Substitutions in a minibinder against a maltose acetyltransferase domain-containing protein

The target is a maltose acetyltransferase domain-containing protein from Bacteroidota, or possibly one domain of it.

Target sequence: MSEKEKMLSGLLYQAGDPELTADRIKARKLLKAYNLSDPEEIEERKGLLKKLIGKSGGNFWIEPPFQCDYGYNISVGDDVFINFNCLILDVVRVKLGIVCW

Starting binder sequence: QTIIFPLDEDAEDGPKLHGVLVRFEQPDGSVLMAIRSARTEAEADRTERQMVRELRREAGDEDAAVLVMTTSMDPDGEITARTRIVSR

In silico complex, binder last:
Amino acid sequence: MSEKEKMLSGLLYQAGDPELTADRIKARKLLKAYNLSDPEEIEERKGLLKKLIGKSGGNFWIEPPFQCDYGYNISVGDDVFINFNCLILDVVRVKLGIVCW
Amino acid sequence: QTIIFPLDEDAEDGPKLHGVLVRFEQPDGSVLMAIRSARTEAEADRTERQMVRELRREAGDEDAAVLVMTTSMDPDGEITARTRIVSR
Repeated sequence: MSEKEKMLSGLLYQAGDPELTADRIKARKLLKAYNLSDPEEIEERKGLLKKLIGKSGGNFWIEPPFQCDYGYNISVGDDVFINFNCLILDVVRVKLGIVCW
Repeated sequence: QTIIFPLDEDAEDGPKLHGVLVRFEQPDGSVLMAIRSARTEAEADRTERQMVRELRREAGDEDAAVLVMTTSMDPDGEITARTRIVSR
């Protein structure tokens, strides 16, 4: 099994694995862009969140600053608001259906 | 600061609102980790003990000081997280 497969299955894995490291770097670049973005550039911010978050519903928003490991393991439903200074450790699937404050 | 991890509110066999993370940095600088979710606090406690045992066996160090982080979501959607070192 790859280290990514181990991680997603809840097994012990090597956090320094090259694929996992590359995935975290990709997420960090998107997070950097998002957290430093102009709050008036709404469409740019929406586009960055769409690239980062695995699955999102309508009226989803995250107030920066925001941090996560991968982004692609996060699924949110409709009308989810995540306030500033949230850290999501999405090394396995994180699904938020109703409220995260 | 709000910390969220391995939650699945819509899991088929009931919501998994508890998460357990274990982490250990080995002497060579490599890091072993695992994260699992659970449906109840009791299941999370059993899962934590199992994860620490598995990690110590994999590391070859039964005295490994393992970082453990647990999270839970209450009925109001509030998430709490606790971090501790398990050194036994």

Every binding outcome and structure below comes from a computed prediction of the interface, not from measurement.

1. With the starting binder as the template, how does S30D+R36L fare?

Result: The mutant ranks far worse, and the template stays. On binder strand 3, R36 rests against target G10 and hydrogen-bonds to its backbone, while S30 only grazes target Q14. The mutant cannot be placed reliably on the target. Leucine's side chain cannot donate a hydrogen bond, which may matter, but the new charge at position 30 could also contribute.

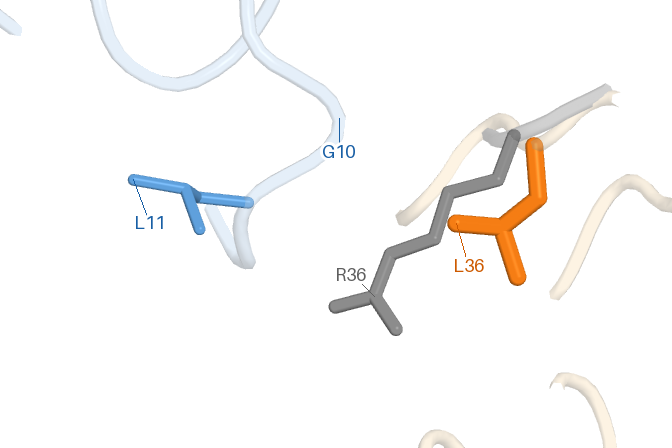
R36L near target G10 and L11, with the mutant overlaid on the template's pose, the old side chain in gray, the new one in orange and target residues in blue. These views use one predicted model apiece and draw its polar contacts as dashes; some don't hold up in repeat predictions, and the text doesn't count them.

2. What follows from I3F+R36L?

Result: Predicted affinity is far lower, so neither substitution is kept. I3, on binder strand 1, lies against target L87 and L89, and no dependable binding mode emerges for the mutant. R36L is common to both mutants so far and is a natural suspect, though it is never tested alone.

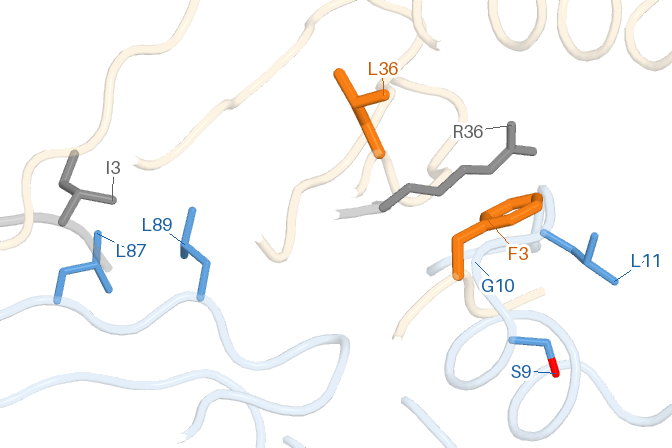
I3F+R36L overlaid on the template's pose, near target G10, L87 and L89.

3. How does V22I+I35A compare with the template?

Result: It comes out far ahead in the prediction and becomes the template. On binder strand 3, I35 presses against target V91 and V92, whereas alanine only brushes them and G10. On strand 2, I22 gains a faint contact with target L12. Elsewhere, binder D8 forms a salt bridge with target R93, and binder E9 pairs its backbone with that of target K95. Less bulk at position 35 may let this loop settle closer, although V22I may share the credit.

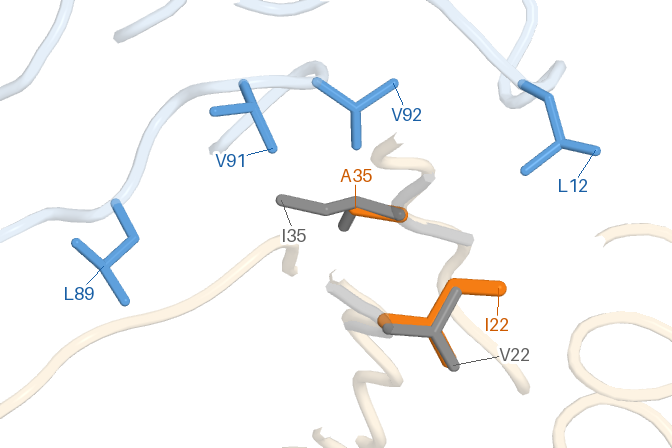
I35A and V22I with target L12, L89, V91 and V92.

4. What is the effect of F5W+A34R?

Result: The pair is predicted to be strongly deleterious and is dropped. In the loop after binder strand 1, tryptophan meets target L89 as F5 does. On strand 3, A34 contacts target L12; arginine also reaches L11 and G10 and hydrogen-bonds to the G10 backbone, while binder R36 loses its own bond there. The arginines may compete for one site.

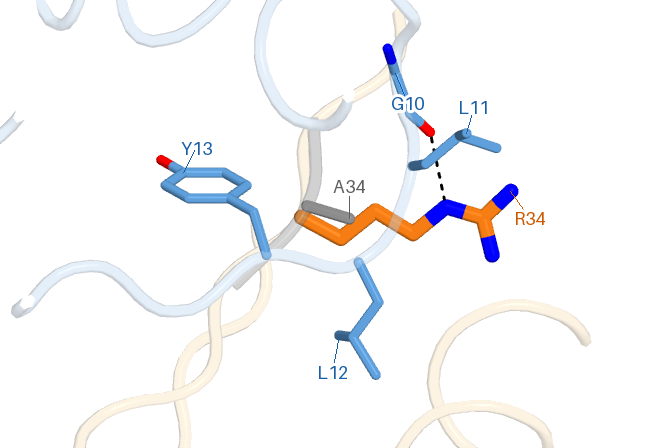
A34R beside target G10, L11, L12 and Y13.

5. Where does M33F+A35V rank?

Result: It ranks far worse, leaving the template unchanged. On binder strand 3, M33 pairs its backbone with target Y13 and lies against Y13 and A15. The mutant yields no trustworthy complex, so its contacts are unknown. A rigid ring may fit less well than flexible methionine, or valine may restore unwanted bulk near target V91 and V92.

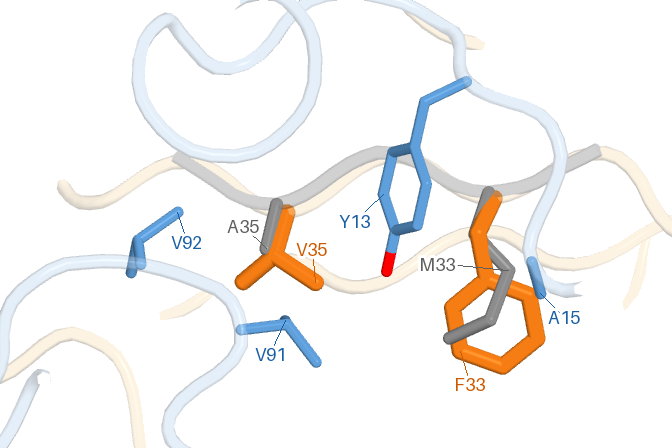
M33F+A35V with target Y13, A15, V91 and V92.

6. What does E9A+L55H do?

Result: The mutant underperforms badly in silico and is discarded. Binder loop residue E9 pairs with the target K95 backbone, touches L96 and hydrogen-bonds to the G97 backbone; alanine retains only a glancing contact with K95. On binder helix 1, histidine still meets target L12 but is more polar than L55. Both a loosened loop and a poorer hydrophobic match are plausible causes.

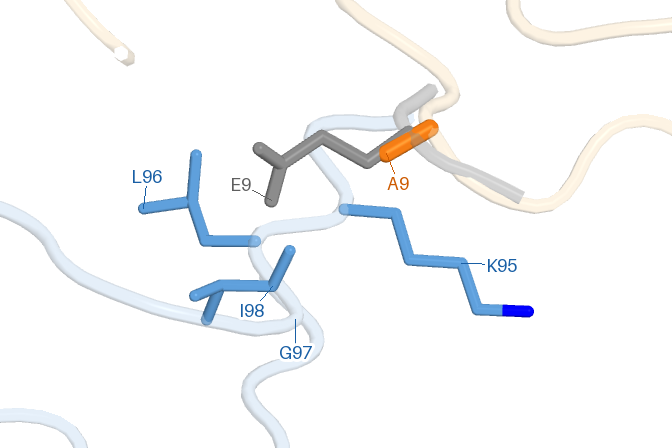
E9A beside target K95, L96, G97 and I98.

7. How does L7M+G77N fare?

Result: It is predicted to be neutral, and the template is retained. In the binder loop, M7 keeps the backbone pairing of L7 with target K95, adds pairing with R93 and reaches L96. Position 77, on binder strand 5, only skims target W101 in either form. The added contacts bring no evident benefit.

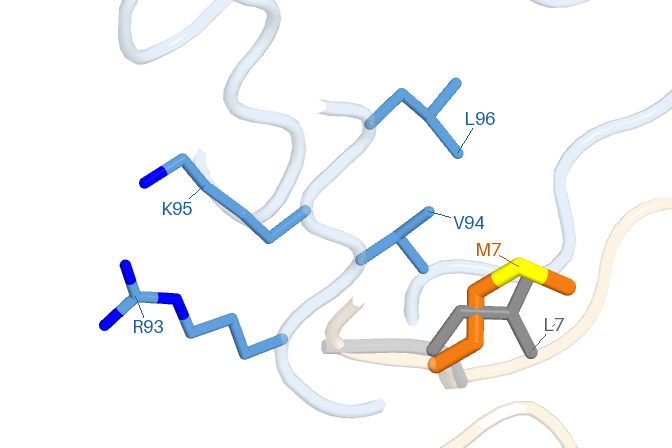
L7M with target R93, V94, K95 and L96.

8. What happens with P6G+E9T?

Result: Predicted affinity is higher, and both loop substitutions enter the template. Binder P6 leans on target V92, while glycine lightly touches V92, R93 and V94. T9 preserves the contacts of E9 with target K95, L96 and G97. Binder D8, L21 and A35 now nestle against target K95, L89 and V92 respectively, although binder I3 leaves L89 and binder D10 loses its salt bridge to K95. Glycine may let the loop adjust while threonine maintains its hydrogen bonds, but their effects cannot be separated.

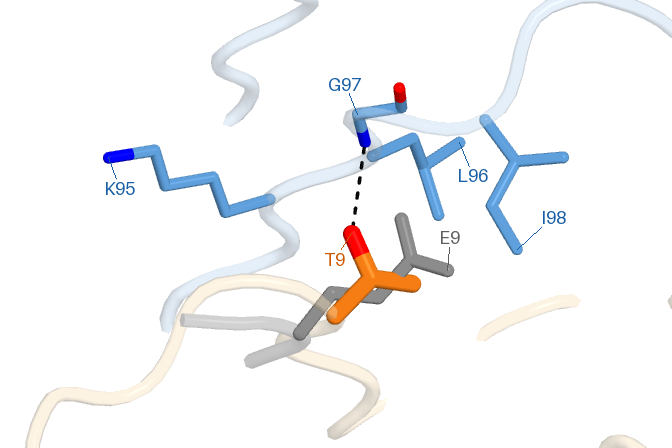
E9T beside target K95, L96, G97 and I98.

9. How does Q1Y+R36N compare?

Result: It comes out behind in the prediction and is not kept. At the binder's N terminus, tyrosine touches target N85 as Q1 does, and N36 reproduces the contacts of R36 with target G10, hydrogen bond included. Binder T2 loses target C86, and binder I3 replaces L21 against target L89. These small shifts do not clearly explain the outcome.

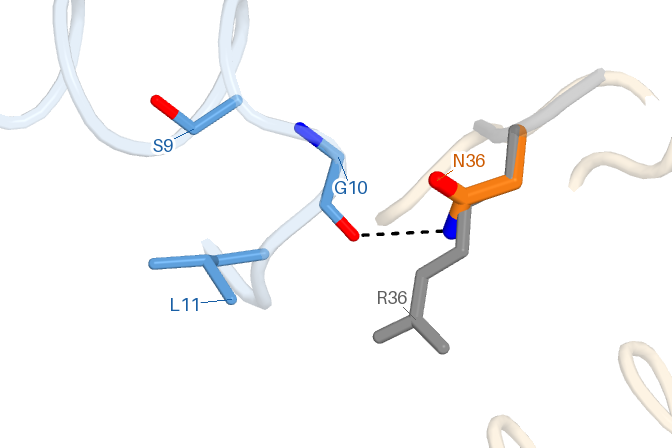
R36N near target S9, G10 and L11.

10. What is predicted for L17D+A35M?

Result: The mutant ranks worse, so the template stands. Binder M35 extends beyond alanine's contact with target V92 to V91 and L89, while binder L21 loses L89. This fits the idea that bulk at 35 disturbs its neighbours. Position 17, on binder strand 2, has no lasting target contact either way, but aspartate could weaken that strand.

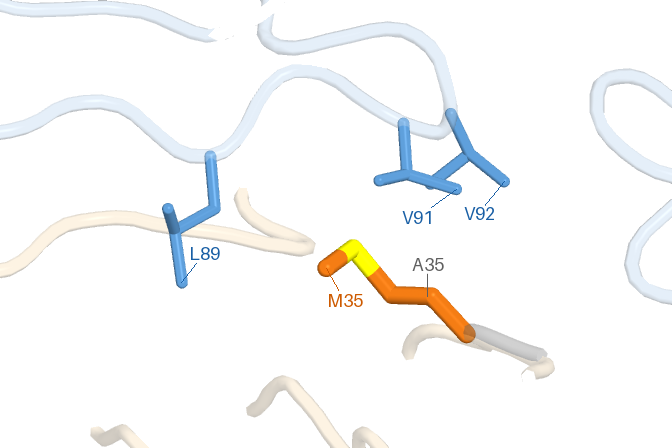
A35M with target L89, V91 and V92.

11. What follows from T2I+T9M?

Result: Predicted affinity is lower, and the pair is dropped. On binder strand 1, I2 keeps the backbone pairing with target N85 and L87 but loses threonine's contact with C86. Binder M9 retains target K95 and L96 but gives up the hydrogen bond to G97, probably because it lacks threonine's hydroxyl. Either loss could matter.

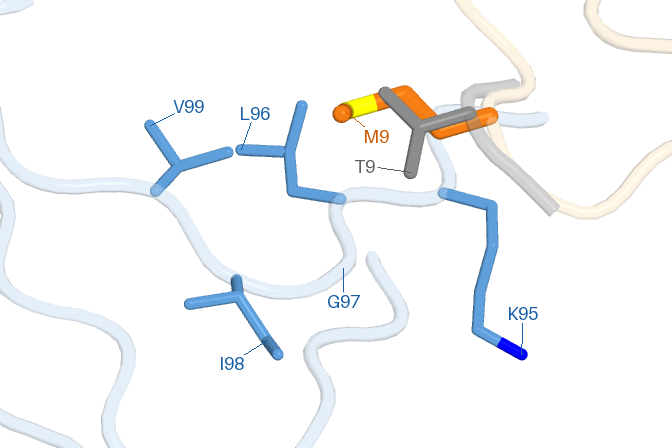
T9M beside target K95, L96 and G97.

12. Where does I4W+L32E rank?

Result: It ranks far worse and is set aside. On binder strand 1, I4 sits among target C86, I88 and W101; tryptophan trades W101 for V94 and L96 while keeping the backbone pairing. On strand 3, E32 hydrogen-bonds to target Q14, which L32 only grazes. Binder D8 loses its salt bridge with target R93, perhaps because the large indole shifts the adjoining loop.

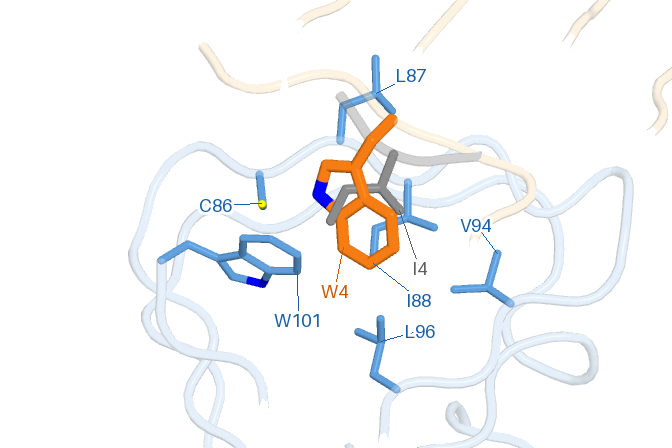
I4W among target C86, I88, V94, L96 and W101.

13. What is the effect of A34L+L55Y?

Result: This mutant falls far behind in the prediction and is not adopted. Binder A34 and L55 both contact target L12. Leucine at 34 spreads onto target L11, tyrosine at 55 scarcely reaches L12, and binder R36 no longer rests on target G10. As with A34R, a larger residue at 34 may disturb R36, though the weakened helix contact could also be responsible.

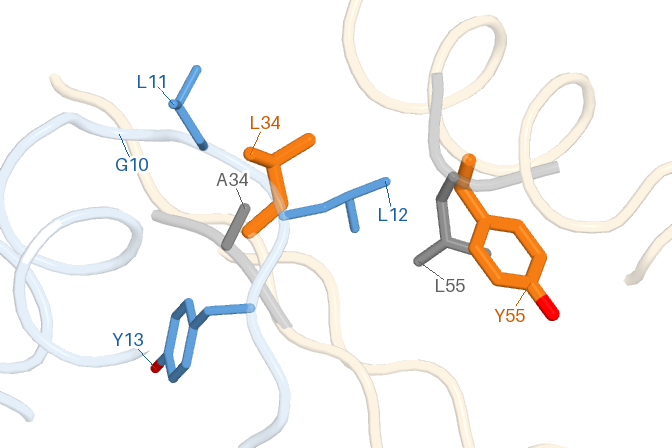
A34L+L55Y near target G10, L11, L12 and Y13.

14. How does F5I+K16Y fare?

Result: It outperforms the template in silico and replaces it. Binder I5 keeps phenylalanine's contact with target L89, while loop position 16 makes no consistent target contact before or after. Binder I4 gains target V94 and binder A35 gains V91, although binder T9 slips off L96. A smaller aliphatic residue at 5 may allow a closer fit, but an indirect effect of K16Y remains possible.

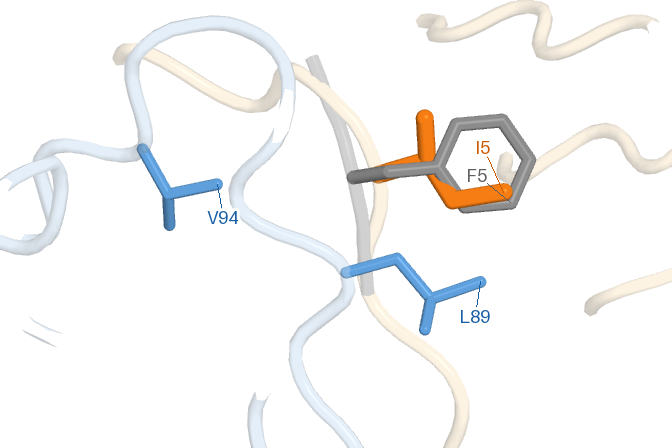
F5I with target L89 and V94.

15. What does T9F+I79R do?

Result: The pair is predicted to be deleterious and is discarded. Binder F9 keeps the backbone pairing with target K95 but loses the hydrogen bonds from threonine's side chain to the K95 and G97 backbones. On binder strand 5, R79 touches target W101 as I79 does and adds a bond to the C100 backbone. As with T9M, the missing hydroxyl is a plausible cost.

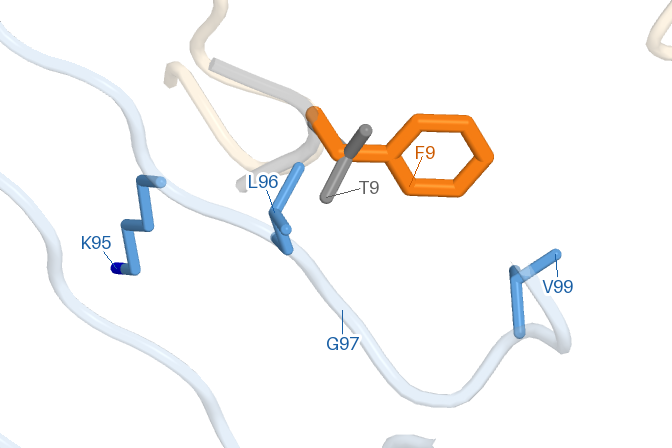
T9F beside target K95, L96, G97 and V99.

16. How does M73I+I79V compare?

Result: It underperforms in silico, and the template stays. Binder M73, on strand 4, and I79 both lie against target W101. I73 maintains that contact, but the shorter V79 does not, and binder I4 loses target C86. Reduced cover of the tryptophan may outweigh the new contacts of binder L7 with target R93 and L96.

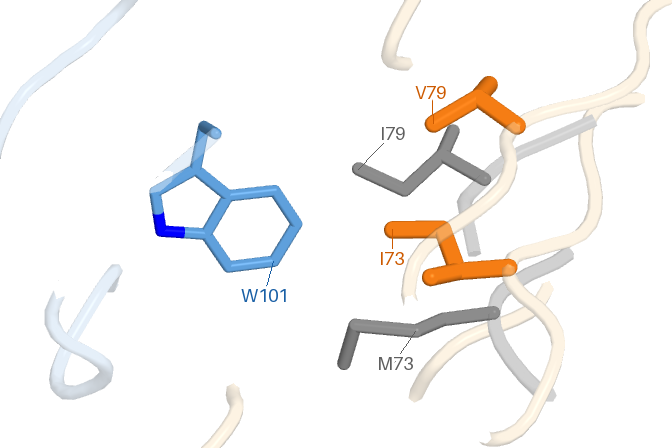
M73I+I79V with target W101.

17. What happens with G6L+E58F?

Result: Predicted affinity is far lower, so neither substitution is carried forward. Binder L6 bears on target V92, which glycine only brushes, and F58 on helix 1 meets target L12 as E58 does. Binder I4 loses target V94, A35 loses V91, and Q1 moves from target N85 to L87. A bulky residue at 6 may push the neighbouring segments out of place, though E58F is not excluded.

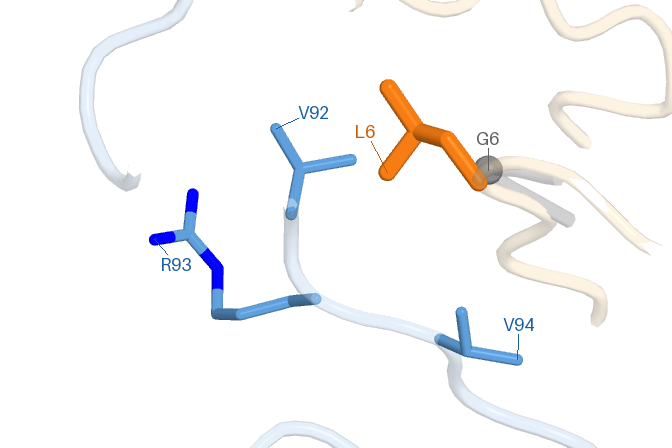
G6L beside target V92, R93 and V94.

18. What is predicted for Q26L+G60D?

Result: The mutant ranks about level with the template, which is retained. Position 26, on binder strand 2, only grazes target Q14 in either form, and loop position 60 has no stable target contact. Both probably lie too far toward the periphery for these substitutions to matter.

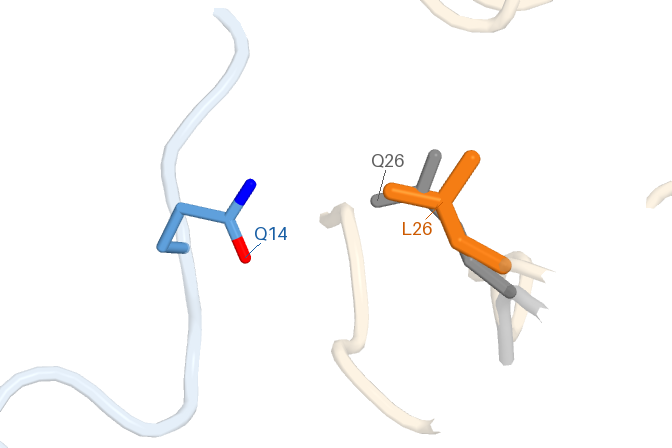
Q26L near target Q14.

19. What follows from L7Y+R36T?

Result: It comes out behind in the prediction and is dropped. Binder Y7 adds backbone pairing with target R93 and contacts with L96 and W101. T36, however, loses arginine's hold on target G10 and merely skims V92, while binder I4 loses target C86 and V94. Either the shorter residue at 36 or crowding by tyrosine could account for this.

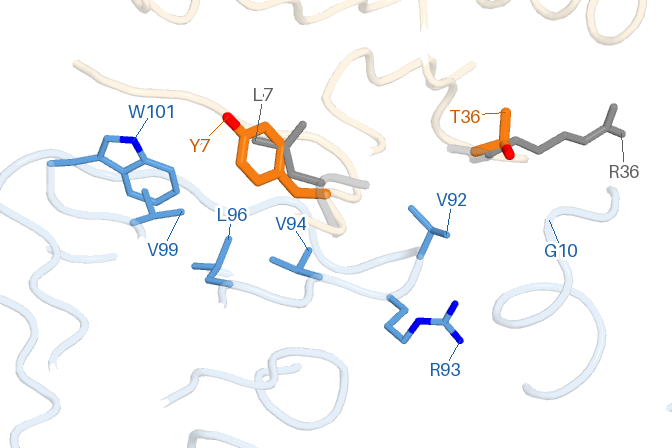
L7Y+R36T with target G10, V92, R93, L96 and W101.

The best design overall is mutant 14, which carries F5I+G6 in place of the starting F5 and P6, along with E9T+K16Y+V22I+I35A. It ranks far better than the starting binder, and its interface is predicted with confidence.

Final binder sequence: QTIIIGLDTDAEDGPYLHGVLIRFEQPDGSVLMAARSARTEAEADRTERQMVRELRREAGDEDAAVLVMTTSMDPDGEITARTRIVSR

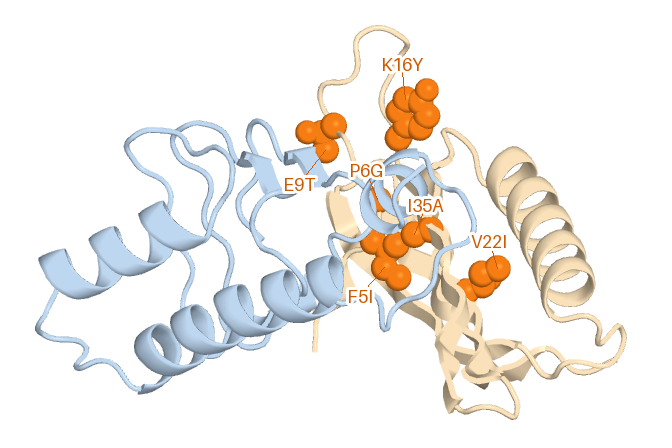
The final complex, with the target in pale blue, the binder in pale orange and side chains that differ from the start as orange spheres.

What does this target want from a binder? The predictions favor backbone pairing along several segments: binder T2 and I4 with target N85, L87 and L89; binder L7 and T9 with target K95; and binder V31 and M33 with target A15 and Y13. Because the substitutions come in pairs, the side-chain preferences around this framework are inferences.

Moderately sized hydrophobic residues are favored on the target's nonpolar surfaces: binder I4 against C86, I88 and V94, binder I5 against L89, binder M33 against Y13 and A15, binder L55 against L12, and binder M73 and I79 against W101. Small residues suit the close approaches, with glycine at binder position 6 and alanine at 34 and 35. The favored polar contacts come from binder D8, bridging to target R93, threonine at 9, bonding to the target K95 and G97 backbones, and arginine at 36, reaching target G10.

The predictions disfavor tryptophan at binder positions 4 or 5, bulky residues at 6, 34 or 35, nonpolar residues at 9, polar rings at 55, and every replacement tried for R36. A larger side chain often gains contacts of its own while its neighbours lose theirs, so the fit of the whole interface is the better guide.